# Reading an Antibody Interface on a MerR-Type Domain

## The target and its site

The target is a HTH merR-type domain-containing protein from Desulfobacterales, and the chain used here may be only one domain of it. Domains of this family are best known as the DNA-binding part of bacterial transcription regulators.

Target sequence: MNKQTYSIGDASKKTGVSLKKLRSWESRYIPEPERIVCGERSYRRYTQDQIYLIIKIKEYQDMGFLLPVAVKKANEDISRQEPKAE

The binder is an antibody Fv, with a heavy chain (HC) and a light chain (LC). Residues are numbered sequentially along each chain, not by an antibody scheme.

Starting design: VH: QVQLQESGPGLVKPSETLSLTCTVSGYLIINGLGWGWIRQPPGKGLEWIGSITVRGRTVYNPSLKTRVTISVDTSKNQFSLKLSSVTAADTAVYYCARKEADYDDYYDEDDEYDEIWGQGTMVTVSS VL: QSALTQPPSASGSPGQSVTISCTGTSSVYLNVDYASWYQQHPGKAPKLMIYEASKRASGVPDRFSGSKSGNTASLTVSGLQAEDEADYYCSSEDDLDIEVFGGGTKLTVL

The site is strongly basic. Its helices present K13, K14, K20, K21 and R23, its strands present R41, S42, Y43 and R44, and R28 lies in a loop. Small and greasy spots, such as G16, L19, L66 and L67, sit between the charges. The starting binder faces this surface with many acidic residues, several of them in CDR-H3.

Nothing here is measured in a laboratory: structures and outcomes alike are computed, and each effect is called from how a structure prediction model rates the interface.

## CDR-H3 and the loops beside it

Problem: Round 1 combines HC L33→K (CDR-H1), HC D105→N and HC Y106→W (both CDR-H3) and LC D95→N (CDR-L3). How does the set compare with the parent sequence, here the starting design?

Solution: HC L33→K + HC D105→N + HC Y106→W + LC D95→N is expected to be a much weaker binder, so the parent sequence stays. Before the change, HC L33 rests against target S12, K13 and L19, HC Y106 against target Y43, and LC D95 bonds through its backbone to target Q61 while touching L67. HC D105 makes only slight contact. The variant cannot be placed reliably, so its new contacts are unknown. One plausible cause is the lysine at HC 33, which brings positive charge towards target K13, but the round cannot isolate it.

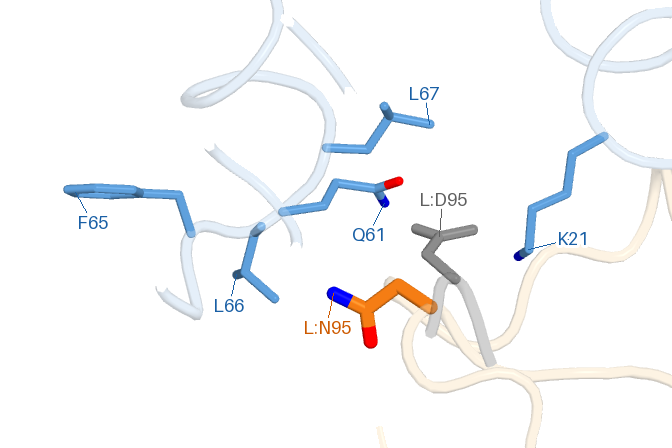
Close-up of LC D95→N with target K21, Q61, F65, L66 and L67, the old side chain in gray, the new one in orange and the target's residues in blue. Only one of the repeated predictions is pictured each time, with dashes for its possible hydrogen bonds; some don't hold up in repeat predictions, and the text doesn't count them.

Problem: Round 2 makes two mutations in CDR-H3, HC D104→L and HC D111→N. What happens when both aspartates go?

Solution: HC D104→L + HC D111→N is predicted to weaken binding greatly, and the parent sequence is kept. Neither aspartate has a steady partner on the target beforehand, and the variant has no dependable placement, so the contacts do not explain the loss. Both mutations do remove negative charge that faces a basic surface, which may contribute.

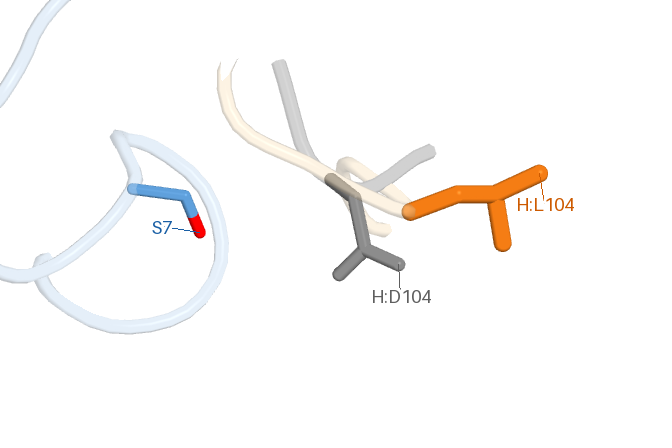
Close-up of HC D104→L, with the variant laid onto the earlier design's pose, and target S7.

Problem: Round 3 joins HC A101→S, HC Y106→D and HC Y113→M in CDR-H3 to LC Y34→H in CDR-L1. Is the combination an improvement?

Solution: No; HC A101→S + HC Y106→D + HC Y113→M + LC Y34→H is expected to be a far weaker binder, and it is not carried forward. In the parent sequence, HC Y106 sits against target Y43 and LC Y34 covers target K20, K21 and S24, while HC A101 and HC Y113 make only glancing contact. The variant's own position is uncertain. Aspartate at HC 106 has no aromatic ring to offer target Y43, a likely cost, though any of the four could be responsible.

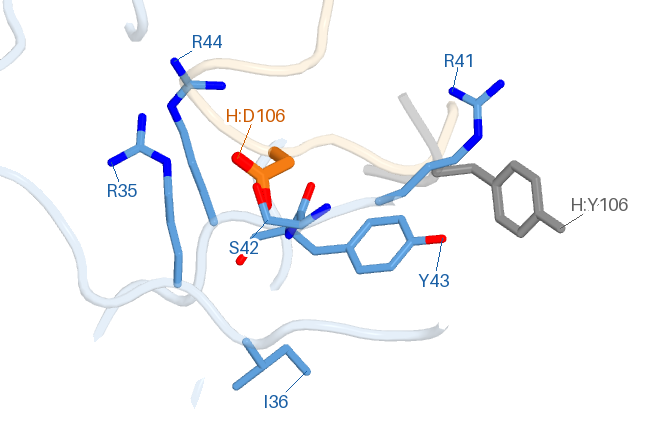
Close-up of HC Y106→D, with the variant laid onto the earlier design's pose, and target R35, I36, R41, S42, Y43 and R44.

## CDR-H2, CDR-L1 and the target's strands

Problem: Round 4 pairs HC T53→L in CDR-H2 with LC Y34→F in CDR-L1. What do a greasier residue and the loss of a hydroxyl do?

Solution: HC T53→L + LC Y34→F is predicted to strengthen binding, and it becomes the parent sequence. HC position 53 has no steady target contact before or after. LC F34 still covers target K20, K21 and S24, which suggests that the ring matters more there than the hydroxyl. Elsewhere, HC V54 gains contact with target G16, while HC L33 loses S12 and HC R57 loses its salt bridge with D62. The gain cannot be assigned to either mutation.

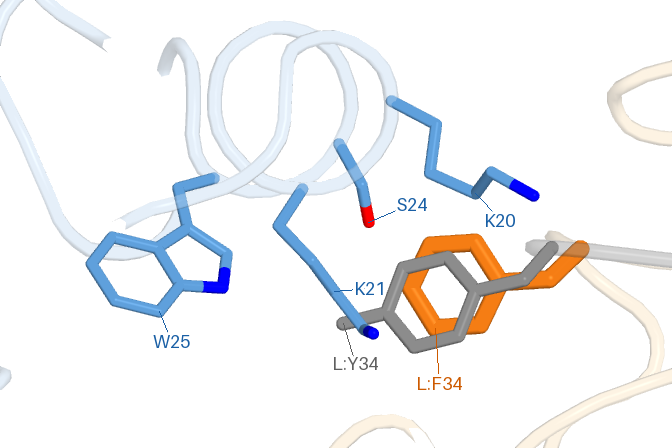
Close-up of LC Y34→F with target K20, K21, S24 and W25.

Problem: Round 5 changes two more CDR-H3 residues, HC Y103→H and HC E109→S. Does the loop benefit?

Solution: This pair is expected to be a stronger binder, and HC Y103→H + HC E109→S joins the parent sequence. HC 103 has no steady partner either way. At HC 109, glutamate only grazes target S42, whereas serine lightly meets both R41 and S42. A small polar side chain may suit this spot, but the two mutations are not separated.

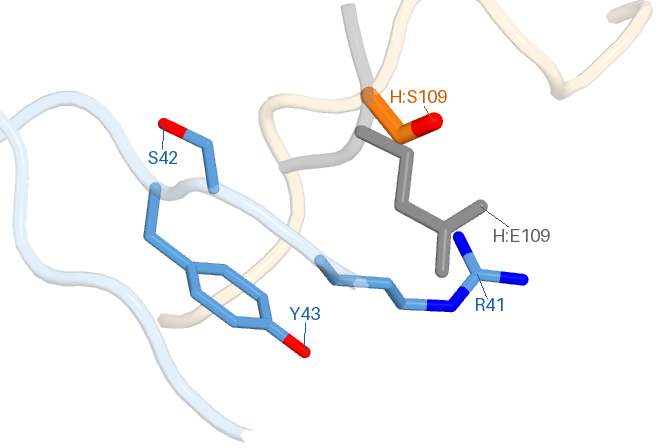
Close-up of HC E109→S with target R41, S42 and Y43.

## The acidic residues facing the basic helix

Problem: Round 6 removes two acids, with HC E100→S in CDR-H3 and LC D97→F in CDR-L3. Can the interface spare them?

Solution: HC E100→S + LC D97→F is predicted to make binding much weaker, so the parent sequence is unchanged. HC E100 lies against target S18 and L19, and its side chain bonds to the backbone of L19 and K20. LC D97 forms a salt bridge with target K21. No trustworthy placement exists for the variant, but phenylalanine has no charge with which to replace that salt bridge, a probable part of the loss.

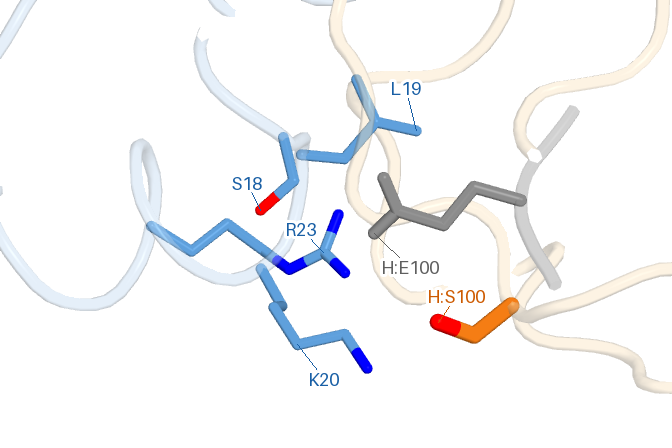
Close-up of HC E100→S, with the variant laid onto the earlier design's pose, and target S18, L19, K20 and R23.

Problem: Round 7 makes two conservative mutations, HC V54→I in CDR-H2 and HC D104→E in CDR-H3. Does a little extra length help?

Solution: HC V54→I + HC D104→E is expected to be a weaker binder, and it is set aside. The contacts do not show why. HC I54 reaches target S12 and K13 as well as the G16 that valine touches, and HC 104 stays without a steady partner. HC D105 even moves out of range of the like-charged target D10.

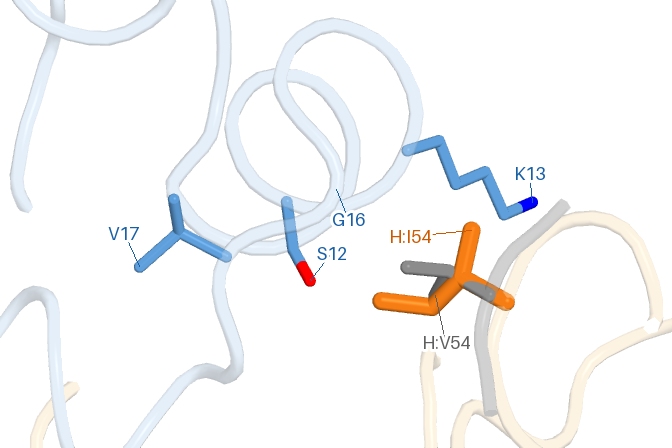
Close-up of HC V54→I with target S12, K13, G16 and V17.

Problem: Round 8 takes HC D108→G and HC Y113→V in CDR-H3 together with LC N31→D in CDR-L1 and LC E93→D in CDR-L3. What is the joint effect?

Solution: HC D108→G + HC Y113→V + LC N31→D + LC E93→D is predicted to strengthen binding and becomes the parent sequence. LC D31 gains a salt bridge with target R28, a natural match of charges that may well help. LC D93 keeps the contact with K20 and the salt bridges to K20 and K21 that glutamate makes. HC G108 and HC V113 touch the target only lightly. Nearby, the HC S109 side chain now bonds to the backbone of S42, HC D110 meets I8 and HC V54 reaches K13, while HC R55 loses contact with K14 and HC D102 keeps less of K13. Credit belongs to the group.

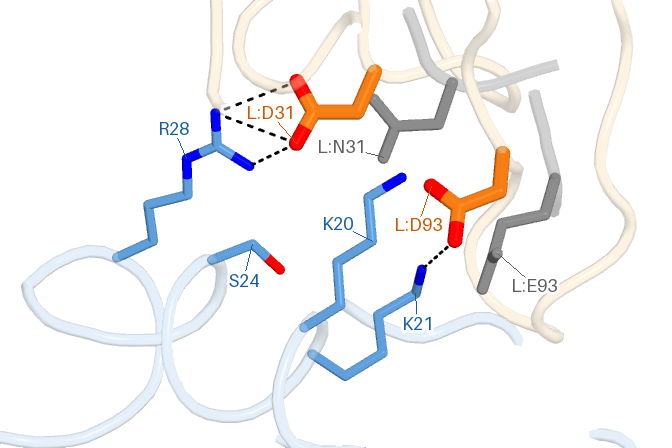
Close-up of LC E93→D and LC N31→D with target K20, K21, S24 and R28.

## The light chain's greasy edge and CDR-H2

Problem: Round 9 removes one ring and adds another, with LC Y29→G in CDR-L1 and LC L96→F in CDR-L3. Do they balance?

Solution: Apparently so: LC Y29→G + LC L96→F is predicted to leave binding about the same, and the parent sequence stays. Tyrosine 29 rests on target L66 and glycine does not, while LC F96 takes up contact with L66 where leucine only brushes Q61. One greasy contact seems to stand in for the other. LC D97 also loses a hydrogen bond to target S18.

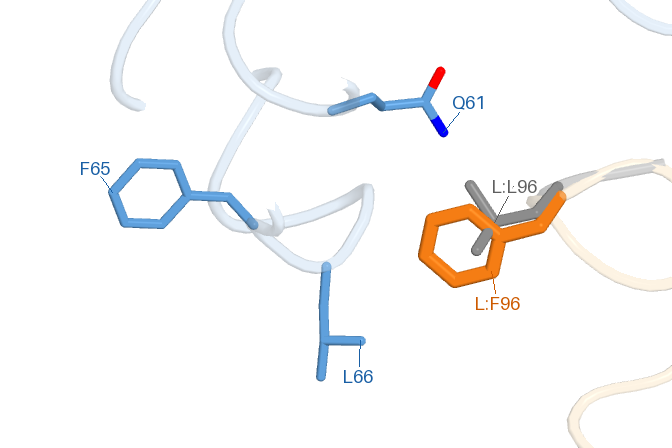
Close-up of LC L96→F with target Q61, F65 and L66.

Problem: Round 10 tests HC V54→I in CDR-H2 alongside LC D93→E in CDR-L3. Is the longer side chain useful at both places?

Solution: HC V54→I + LC D93→E is predicted to weaken binding, so it is not adopted. HC I54 touches the same target K13 and G16 as valine, and LC E93 keeps both salt bridges, to K20 and K21. LC E52 even gains one with R23. Against that, LC D97 loses its hydrogen bond to S18 and its contact with K21 beyond the salt bridge. These mixed shifts give no clear reason.

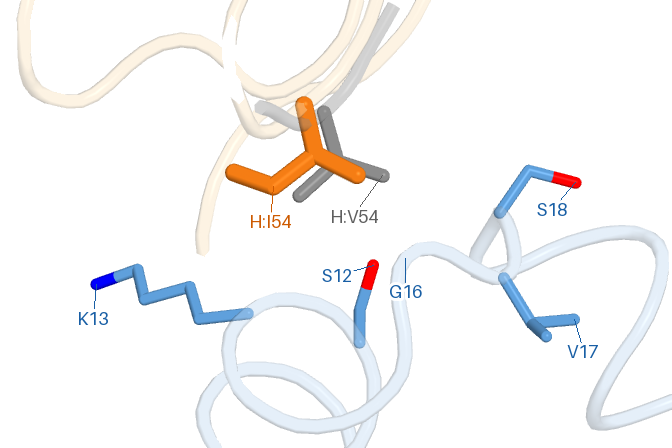
Close-up of HC V54→I with target S12, K13, G16, V17 and S18.

Problem: Round 11 combines HC D105→N in CDR-H3 with LC D95→Y in CDR-L3. Can a large ring replace the aspartate?

Solution: HC D105→N + LC D95→Y is expected to be a weaker binder, and the parent sequence is retained. HC 105 has no steady target contact in either form. LC D95 gives up its backbone hydrogen bond to target Q61 and its contact with L67, and tyrosine lies against L66 instead. The much larger side chain probably disturbs that arrangement. LC E52 gains a salt bridge with R23, but LC F34 loses K20 and LC K55 comes near the like-charged R44.

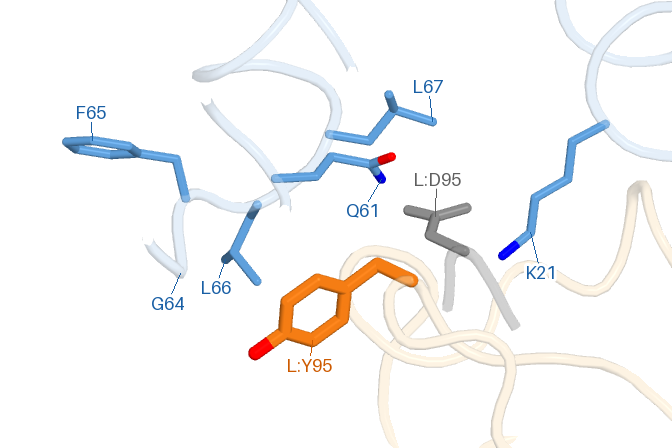
Close-up of LC D95→Y with target K21, Q61, G64, F65, L66 and L67.

## The K13 patch and the strand edge

Problem: Round 12 pairs HC V54→N in CDR-H2 with HC D111→Y in CDR-H3. Are new hydrogen bonds a fair exchange?

Solution: HC V54→N + HC D111→Y is predicted to weaken binding greatly, and it is dropped. HC N54 bonds to target S12 but leaves K13 and G16. HC Y111 covers R41, S42 and Y43 and bonds to S42, yet it gives up aspartate's salt bridge with R44, an uncharged ring for a charged partner. The whole binder shifts, HC R55 loses its bond to the backbone of K13, and HC S109 loses its bond to S42. The new bonds do not appear to compensate.

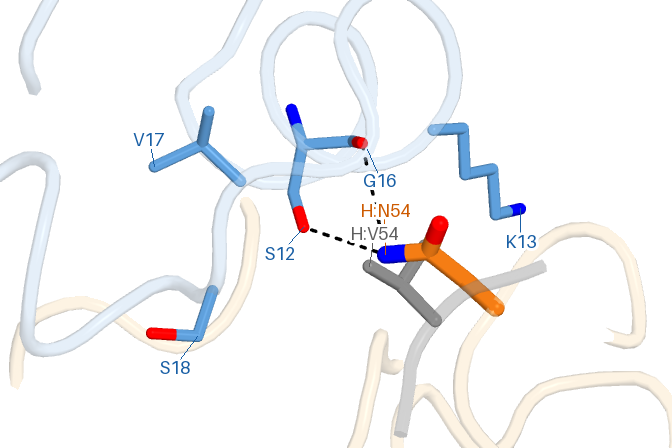
Close-up of HC V54→N with target S12, K13, G16, V17 and S18.

Problem: Round 13 makes HC H103→Y in CDR-H3 and LC F34→L in CDR-L1. Does position 34 need a ring?

Solution: HC H103→Y + LC F34→L is expected to bind about as well as the parent sequence, which therefore stays. LC L34 still covers target K20 and S24, meeting K21 in place of R23, so a greasy side chain without a ring may be enough. HC 103 loses only a slight touch on R23. LC E52 gains a salt bridge with R23, while the hydrogen bonds from HC S109 to S42 and from LC D97 to S18 disappear.

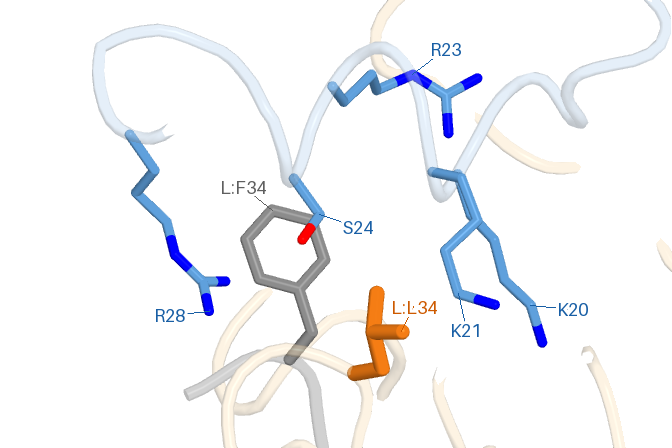
Close-up of LC F34→L with target K20, K21, R23, S24 and R28.

Problem: Round 14 spreads across three loops: HC V54→K in CDR-H2, HC G108→Y and HC S109→G in CDR-H3, and LC L96→T in CDR-L3. What is the result?

Solution: HC V54→K + HC G108→Y + HC S109→G + LC L96→T is expected to be a much weaker binder, and the parent sequence stands. HC K54 keeps contact with target K13 but loses G16, and two positive charges side by side probably repel. HC G109 cannot make serine's side-chain bond to S42, HC Y108 touches no more than glycine does, and LC T96 loses a slight touch on Q61. HC E112 gains a salt bridge with R41, which evidently is not enough.

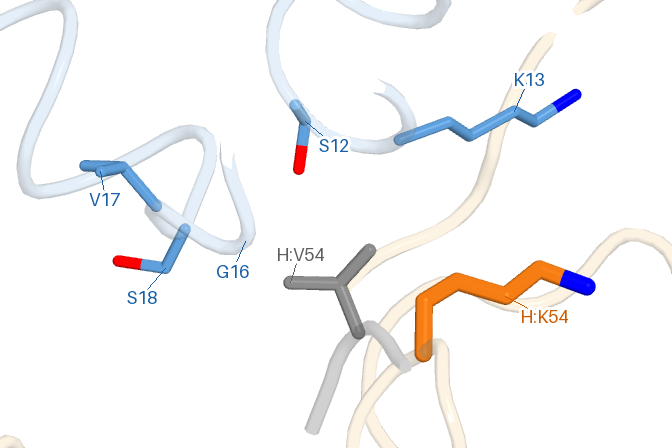
Close-up of HC V54→K with target S12, K13, G16, V17 and S18.

Problem: Round 15 makes HC R57→W in CDR-H2 and LC S36→A in CDR-L1. Does it help to remove an arginine that sits near a target lysine?

Solution: HC R57→W + LC S36→A is predicted to make binding far weaker, so neither is kept. HC R57 lies close to the like-charged K58, so its removal might look harmless. HC W57 finds only faint contact with G16, K58 and D62, and LC A36 loses a faint one with K20. HC E100 also loses S18, and LC F34 loses R23. These changes do not account for so large a drop.

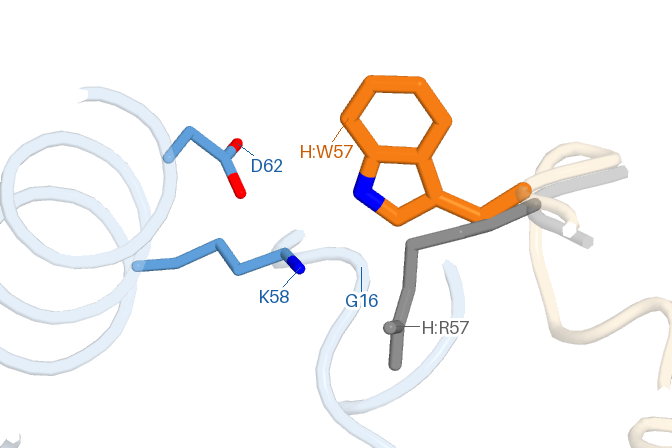
Close-up of HC R57→W with target G16, K58 and D62.

Problem: Round 16 combines HC R57→K in CDR-H2, HC D105→N and HC D110→E in CDR-H3, and LC F34→E in CDR-L1. Is glutamate a fair substitute for aspartate at HC 110?

Solution: HC R57→K + HC D105→N + HC D110→E + LC F34→E is predicted to weaken binding severely, and the parent sequence is kept. HC D110 is richly engaged: it touches target I8, Y43 and R44, forms a salt bridge with R44, and hydrogen-bonds with R23, S42 and R44. Glutamate keeps the charge but is longer, which may upset so crowded a set of contacts. The variant has no reliable placement, and the other three mutations may share the blame.

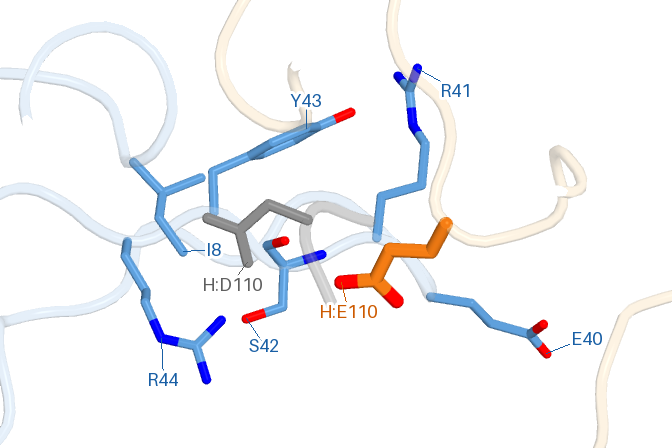
Close-up of HC D110→E, with the variant laid onto the earlier design's pose, and target I8, E40, R41, S42, Y43 and R44.

## What this target wants from a binder

The best design overall is the parent sequence set in round 8. It carries HC T53→L, Y103→H, D108→G, E109→S and Y113→V with LC N31→D, Y34→F and E93→D, and it is predicted to bind far more strongly than the starting design.

Final design: VH: QVQLQESGPGLVKPSETLSLTCTVSGYLIINGLGWGWIRQPPGKGLEWIGSILVRGRTVYNPSLKTRVTISVDTSKNQFSLKLSSVTAADTAVYYCARKEADHDDYYGSDDEVDEIWGQGTMVTVSS VL: QSALTQPPSASGSPGQSVTISCTGTSSVYLDVDFASWYQQHPGKAPKLMIYEASKRASGVPDRFSGSKSGNTASLTVSGLQAEDEADYYCSSDDDLDIEVFGGGTKLTVL

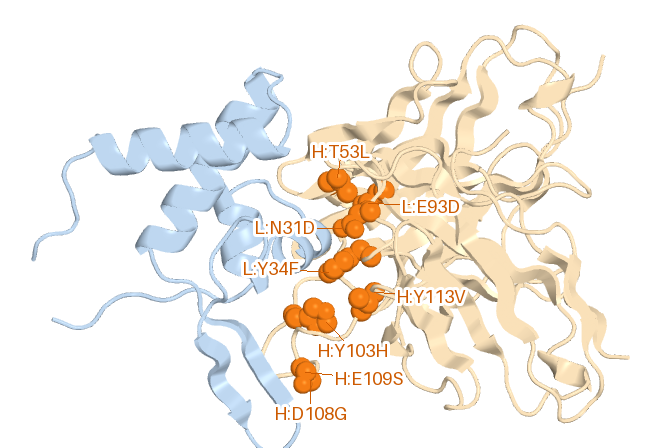
The whole final complex, with the target in pale blue, the binder in pale orange and the side chains that differ from the start as orange spheres.

The predictions favor acids placed against the target's basic residues. In the final design LC D31 and D33 pair with R28, LC D93 with K20 and K21, LC D97 with K21, HC D102 with K13, and HC D110 and D111 with R44. HC E100 adds bonds to the backbone of L19 and K20. Replacing HC E100, D110 or D111, or LC D97, appears only in rounds with large predicted losses, though always with other mutations.

Between the charges, the predictions favor modest greasy side chains. LC 34 does well with phenylalanine and about equally with leucine, while histidine and glutamate there appear in losing sets. HC V54 fits near K13 and G16; isoleucine, asparagine and lysine all accompany losses. HC L33 covers K13 and L19, and lysine there is a poor prospect. Small, polar HC S109 suits the strand at S42.

What to avoid, on this evidence, is new positive charge near K13, loss of acids that hold a basic partner, and bulk at LC D95, whose backbone bonds to Q61. HC R57 and HC D104 also deserve caution, since changes there accompany losses that the contacts do not explain. Most mutations are tested in company, so these are leanings to test one at a time, not settled rules.